Scientist: A lone tryptophan, flanked by glycines, sits on a strand at this site on the ribonuclease E inhibitor RraB from Pseudoalteromonas.

The target sequence is: MMEEFPNDDDGRTLKELAQYGIKTGSKIDIEFYCYAKDLTTAKSICDEKFVSDNYETDIFENEEADSSLESISVYFKKNVILNYENVINEQLELNRILSEFGTKCDGWGALIDSPNS

The starting 68-residue minibinder is: MIEEFLKKLIEIAKKKLFISTASKERTIETRVRIVMNELKAEAKALGIDEDDIKEARRALREYLRRNQ

Predicted complex (target, then binder):
Amino acid sequence: MMEEFPNDDDGRTLKELAQYGIKTGSKIDIEFYCYAKDLTTAKSICDEKFVSDNYETDIFENEEADSSLESISVYFKKNVILNYENVINEQLELNRILSEFGTKCDGWGALIDSPNS
Amino acid sequence: MIEEFLKKLIEIAKKKLFISTASKERTIETRVRIVMNELKAEAKALGIDEDDIKEARRALREYLRRNQ
Repeated sequence: MMEEFPNDDDGRTLKELAQYGIKTGSKIDIEFYCYAKDLTTAKSICDEKFVSDNYETDIFENEEADSSLESISVYFKKNVILNYENVINEQLELNRILSEFGTKCDGWGALIDSPNS
Repeated sequence: MIEEFLKKLIEIAKKKLFISTASKERTIETRVRIVMNELKAEAKALGIDEDDIKEARRALREYLRRNQ
């Protein structure tokens, strides 16, 4: 294939998506995510103007988490042109905002339909 | 009623993969979230209360842990 991916977590994820037929340059929905220390913080993050203007957000409570620090997640969904530069830049922009709330973007992913097995 | 709802959740979960930079636990969390959101309207229509929704969510998570 013509595509070459950096040797990091972002590059490996792009490579995996390409193996499922989702090529670099495609416009797809991806989600970024972070933990929030509590529900109030999660709601405040979602209410940030930059966040609400650019992302569809969702808050999820993991009731089986052993630590309260990992019991609440915020997801940020955006339709992007899928490439390394864009996924890196979106994470950097999110981290500028999230640092003010004591958290950070922990990565990203895409939901795809499972191959028929 | 909750058993039927859980079966539908599992059927949806089988059709979806989350390809990500994430750990296995985050991947399971995301799959649970997405599947629960897919059937949110049906849960409301069936009158499934918050306690039953929490129980179904827990059961779905356990299923995904065992069948990943």

Colleague: Every structure and binding outcome here is a computational prediction, with no experimental measurement behind it.

Scientist: On the binder's strand, the S20 backbone hydrogen-bonds to target T13. Tell me plainly whether S20H helps or harms binding.

Colleague: It harms predicted binding severely. Histidine only grazes the target, and binder T21 loses its hydrogen bond to target Y33. The ring may be too bulky to settle here.

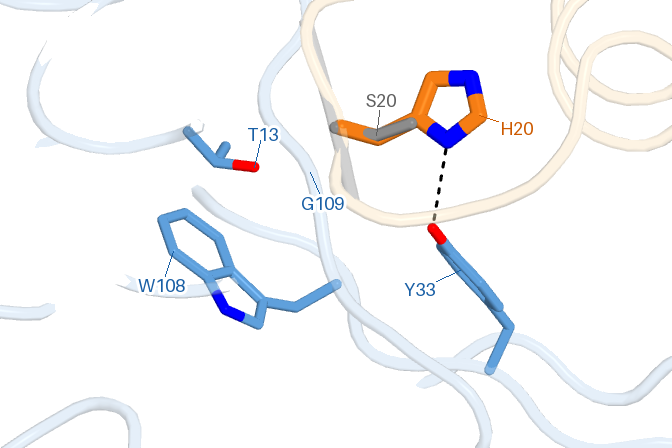
Binder S20H is shown with the old side chain gray, the new one orange, and target T13, Y33, W108 and G109 blue. Throughout, dashed lines are the polar contacts of just the one model drawn; the discussion ignores those that don't recur across predictions.

Scientist: In the binder's third helix, R61 hydrogen-bonds to target N62 and forms a salt bridge with target E64. Should R61E be avoided?

Colleague: Yes, predicted binding drops. Glutamate finds no lasting contact, and binder R58 also loses its bridge to target E64. This acidic loop probably repels the added negative charge.

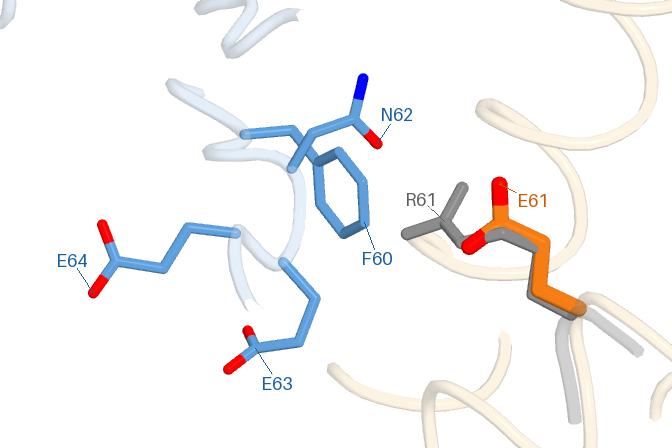
Binder R61E is shown with target N62, E63 and E64.

Scientist: Binder K16 pairs with target D113, binder E29 hydrogen-bonds to target S73 and Y75, binder V32 grazes target F60, and binder R33 bridges to target E31 and D58. Does K16W/E29D/V32K/R33P undermine what the baseline, our best design so far, does well?

Colleague: Yes, predicted binding falls sharply, and no reliable bound arrangement emerges. Proline may disrupt the binder's second helix, but the mutations' effects can't be separated.

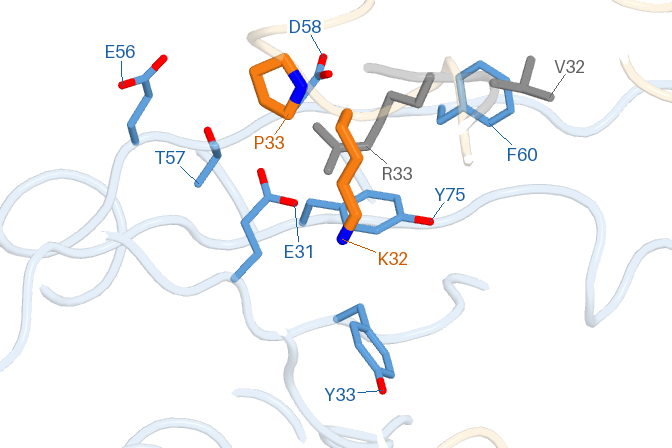
Binder R33P and V32K are overlaid on the earlier pose with target E31, D58, F60 and Y75.

Scientist: Binder R57, in the third helix, forms a salt bridge with target E63. Does R57K help or harm?

Colleague: It helps predicted binding and joins the baseline. Lysine keeps the bridge, rests against target F60 and hydrogen-bonds to the backbone of target E61. Its slimmer tip may fit better while supplying the same charge.

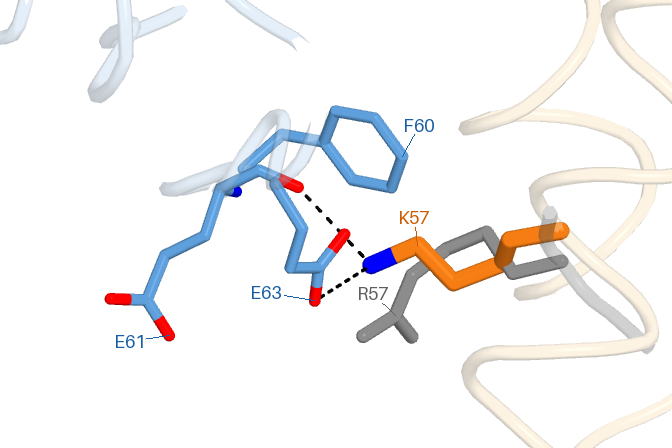
Binder R57K is shown with target F60, E61 and E63.

Scientist: Just past the binder's strand, T21 touches target D9, T13 and W108 and hydrogen-bonds to target Y33. Should T21S be avoided?

Colleague: Yes, modelled binding weakens. Serine retains the bonds to the target's W108 backbone but loses the Y33 bond and the packing against T13 and W108. Threonine's methyl group probably helps seat this loop.

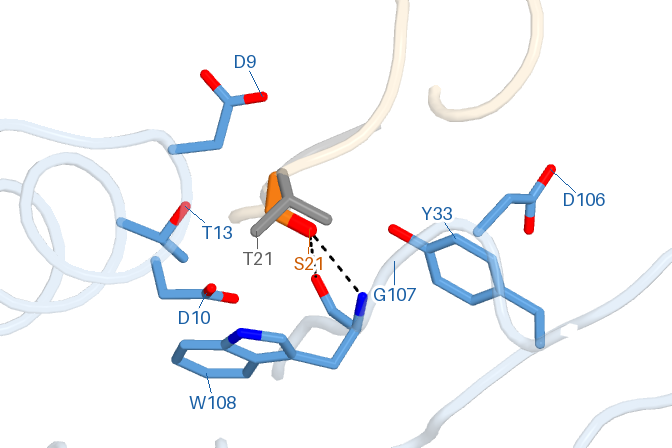
Binder T21S is shown with target D9, T13, Y33 and W108.

Scientist: In the binder's second helix, E29 lies against target F60 while bonding to S73 and Y75. Does E29H undermine the baseline?

Colleague: Yes, it lowers expected binding. Histidine touches target N62 and L69 instead, which apparently doesn't repay the lost hydrogen bonds.

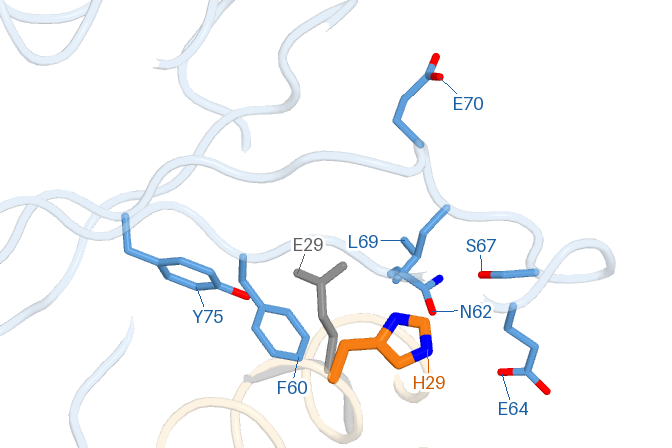
Binder E29H is shown with target F60, N62, L69 and Y75.

Scientist: On the binder's strand, F18 covers target Y33, G109 and A110. Tell me plainly whether F18E helps or harms.

Colleague: It harms predicted binding. Glutamate merely skims that patch, and binder K16 loses its bridge to target D113. A charge probably suits this largely nonpolar surface poorly.

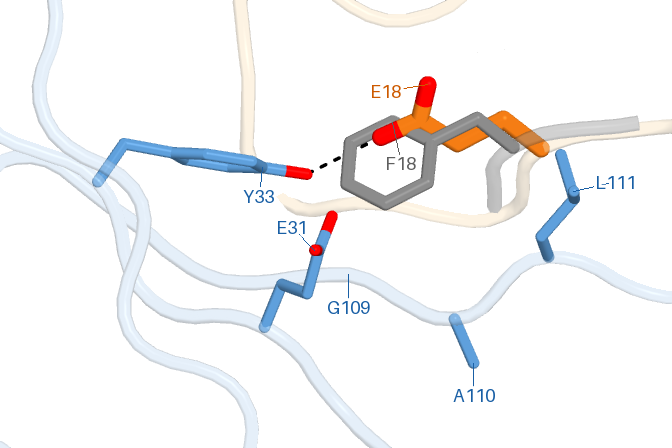
Binder F18E is shown with target Y33, G109, A110 and L111.

Scientist: Binder L17 touches target Y20, I112 and S114; binder S20 and T21 bond to target T13; binder E29 bonds to target S73 and Y75. Should L17E/S20V/T21R/E29D be avoided?

Colleague: Yes, computed binding drops. Binder E17 gains a hydrogen bond to target Y20, binder R21 a salt bridge to target D10, and binder D29 a bond to target Y35. Binder V20 meets target G109. Losing the bonds you list may outweigh these gains, though no single mutation can be blamed.

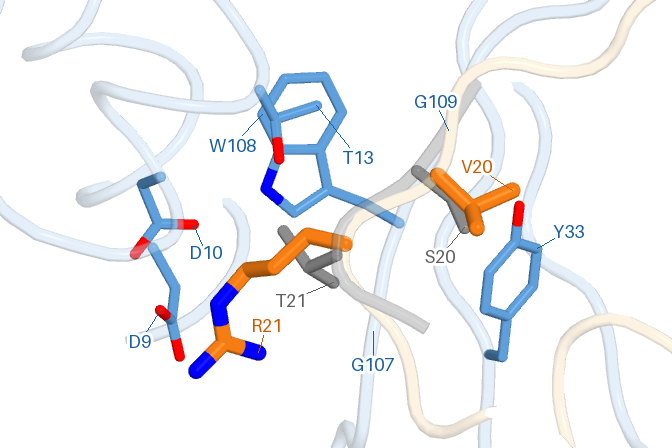
Binder T21R and S20V are shown with target D10, T13, W108 and G109.

Scientist: In the binder's third helix, R58 leans on target E64 and pairs with its charge. Does R58K undermine the baseline?

Colleague: No, predicted binding keeps pace, though the baseline retains arginine. Lysine touches target E64 without the salt bridge, suggesting that this bridge adds little.

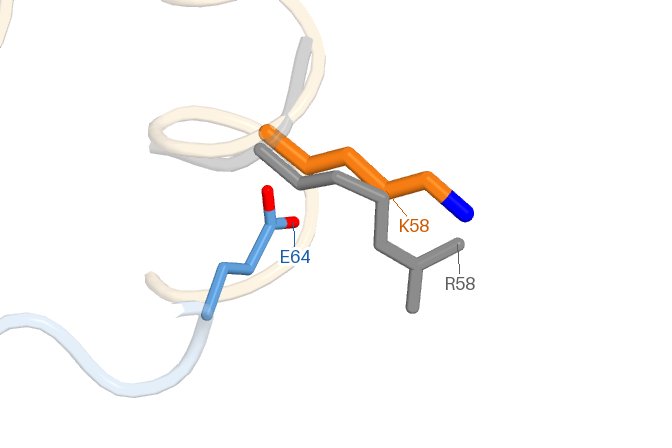
Binder R58K is shown with target E64.

Scientist: Binder I19 reaches from the strand to target E16, L17, Y20 and I112. Does I19V help or harm?

Colleague: Neither, really, in the predictions, so isoleucine stays. Valine preserves those contacts and the backbone bond to target A110. Both side chains are nonpolar and branch near the backbone, which likely suits this strand.

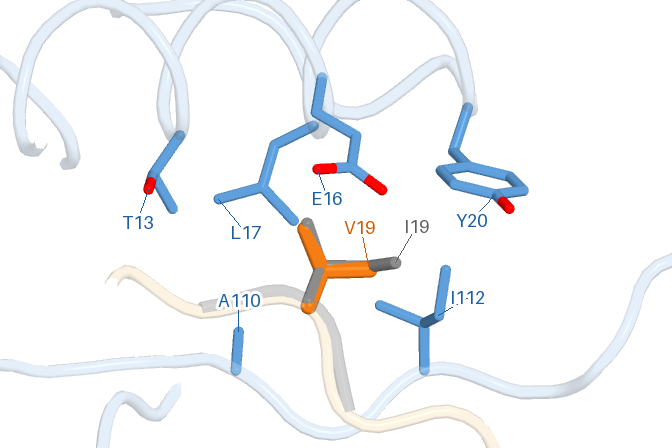
Binder I19V is shown with target E16, L17, Y20 and I112.

Scientist: Back to binder F18, lying over target Y33, G109 and A110. Should F18L be avoided?

Colleague: No, it boosts predicted binding and is carried forward with R57K. Leucine settles against target L111, and binder S20 against target Y33. A smaller nonpolar group may fit better, but hydrogen bonds to target Y33 and the bridge to target D113 are lost, so contacts don't fully explain the gain.

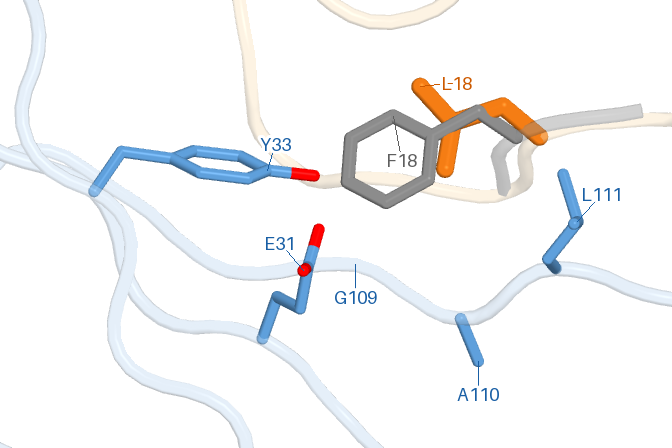
Binder F18L is shown with target Y33, G109, A110 and L111.

Scientist: Binder R33 bridges to target E31 and D58 and lies on F60 and Y75. Binder I34 touches target L111, while binder K7 and R31 have no lasting target contact. Does K7R/R31Q/R33Y/I34N undermine the baseline?

Colleague: No, it builds on it in the predictions, and all four mutations are kept. Binder Y33 hydrogen-bonds to target D58 and K77 while resting on F60 and Y75. Binder N34 bonds to target E31 and still touches L111. Binder R7 and Q31 remain unengaged. The tyrosine and asparagine may share arginine's former job, though neither is introduced alone.

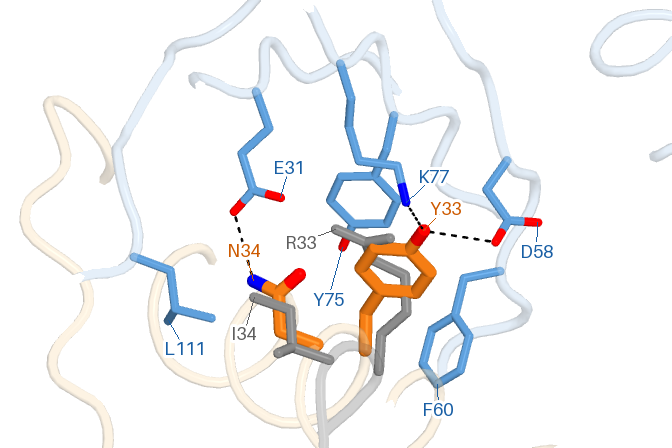
Binder R33Y and I34N are shown with target E31, D58, F60, Y75, K77 and L111.

Scientist: Binder K14 grazes the target's tail, where binder K15 makes a backbone bond to target S114. Binder E29 now bonds to target Y35, and binder Y33 to target D58 and K77. Does K14F/K15W/E29Y/Y33Q help or harm?

Colleague: It harms predicted binding greatly. The binder's placement is too uncertain to read contacts from. Removing the ring at binder position 33 could contribute, as could the added bulk elsewhere.

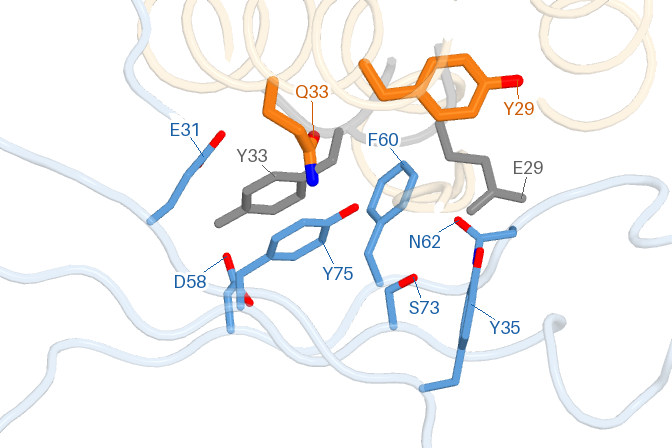
Binder E29Y and Y33Q are overlaid on the earlier pose with target Y35, D58, F60 and Y75.

Scientist: Binder S20 now bonds to target T13, Y33 and W108. Binder R26 bonds to target C34 and S73 and bridges to D106. Binder Y33 bonds to target D58 and K77, and binder R58 touches target E64. Should S20A/R26N/Y33F/R58K be avoided?

Colleague: Yes, expected binding drops steeply. In the binder, A20 hardly reaches the target, N26 and K58 disengage, and F33 packs without hydrogen bonds. The combined loss of polar contacts is the likely cause.

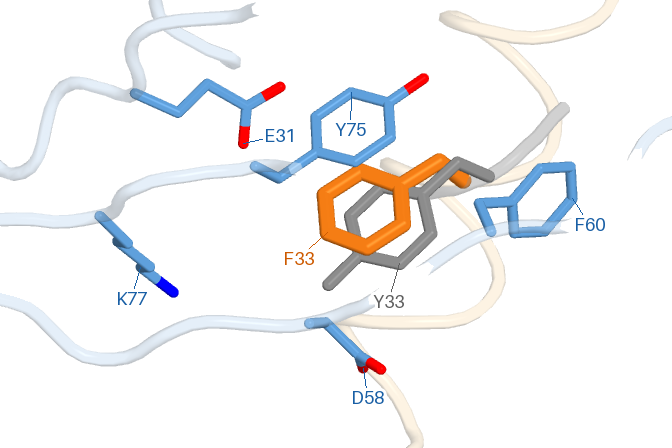
Binder Y33F is shown with target E31, D58, F60, Y75 and K77.

Scientist: Binder Y33 also rests its ring on target D58, F60 and Y75. Does Y33L alone undermine the baseline?

Colleague: Yes, modelled binding is far weaker. Leucine touches the same residues but cannot hydrogen-bond to target D58 or K77, and binder S20, R26 and E29 lose bonds too. Nonpolar contact alone seems insufficient here.

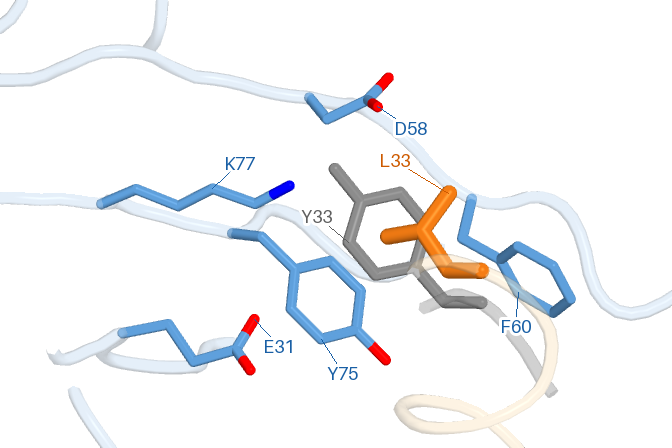
Binder Y33L is shown with target D58, F60, Y75 and K77.

Scientist: Binder S20 bonds to target T13, Y33 and the W108 backbone. Tell me plainly whether S20Y helps or harms.

Colleague: It harms predicted binding badly. Tyrosine trades those bonds for new ones to target E31 and packs broadly, but binder L18 loses the contact it has in the baseline with target G109 and A110. As with histidine, a ring probably unsettles the strand.

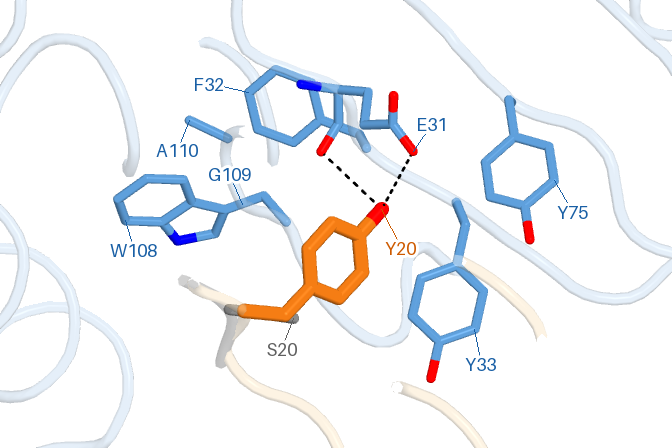
Binder S20Y is shown with target E31, Y33, W108 and G109.

Scientist: Which design is best overall?

Colleague: The one carrying K7R/F18L/R31Q/R33Y/I34N/R57K. It is predicted to bind far better than the start, with a confidently modelled interface.

Its sequence is: MIEEFLRKLIEIAKKKLLISTASKERTIETQVYNVMNELKAEAKALGIDEDDIKEAKRALREYLRRNQ

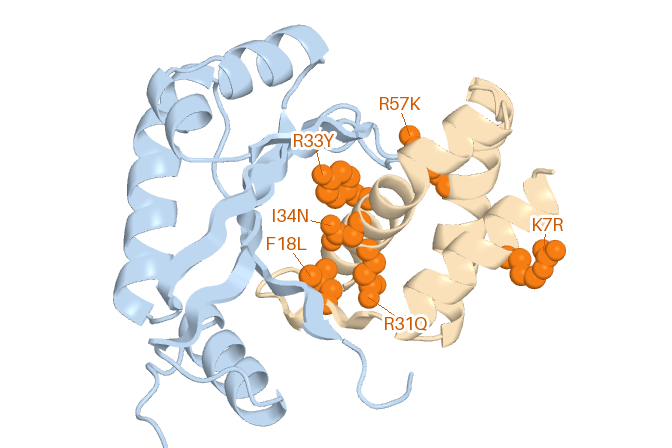
The final complex shows the target in pale blue and the binder in pale orange, with changed side chains as orange spheres.

Scientist: So what does this target want from a binder?

Colleague: The predictions favor a strand and adjoining loop whose backbone pairs with target W108, A110 and I112. Along that binder stretch, they favor leucine at 18, isoleucine or valine at 19, a small serine at 20 and threonine at 21.

In the binder's second helix, they favor side chains that both pack and hydrogen-bond: arginine at 26, glutamate at 29, tyrosine at 33 and asparagine at 34, although 26 and 34 change only alongside other positions. Facing target E63 and E64, they favor positive charge, with lysine at binder 57 and arginine at 61, while 58 accepts either.

They disfavor rings at binder position 20, glutamate at 18 or 61, histidine at 29, and a purely nonpolar leucine at 33.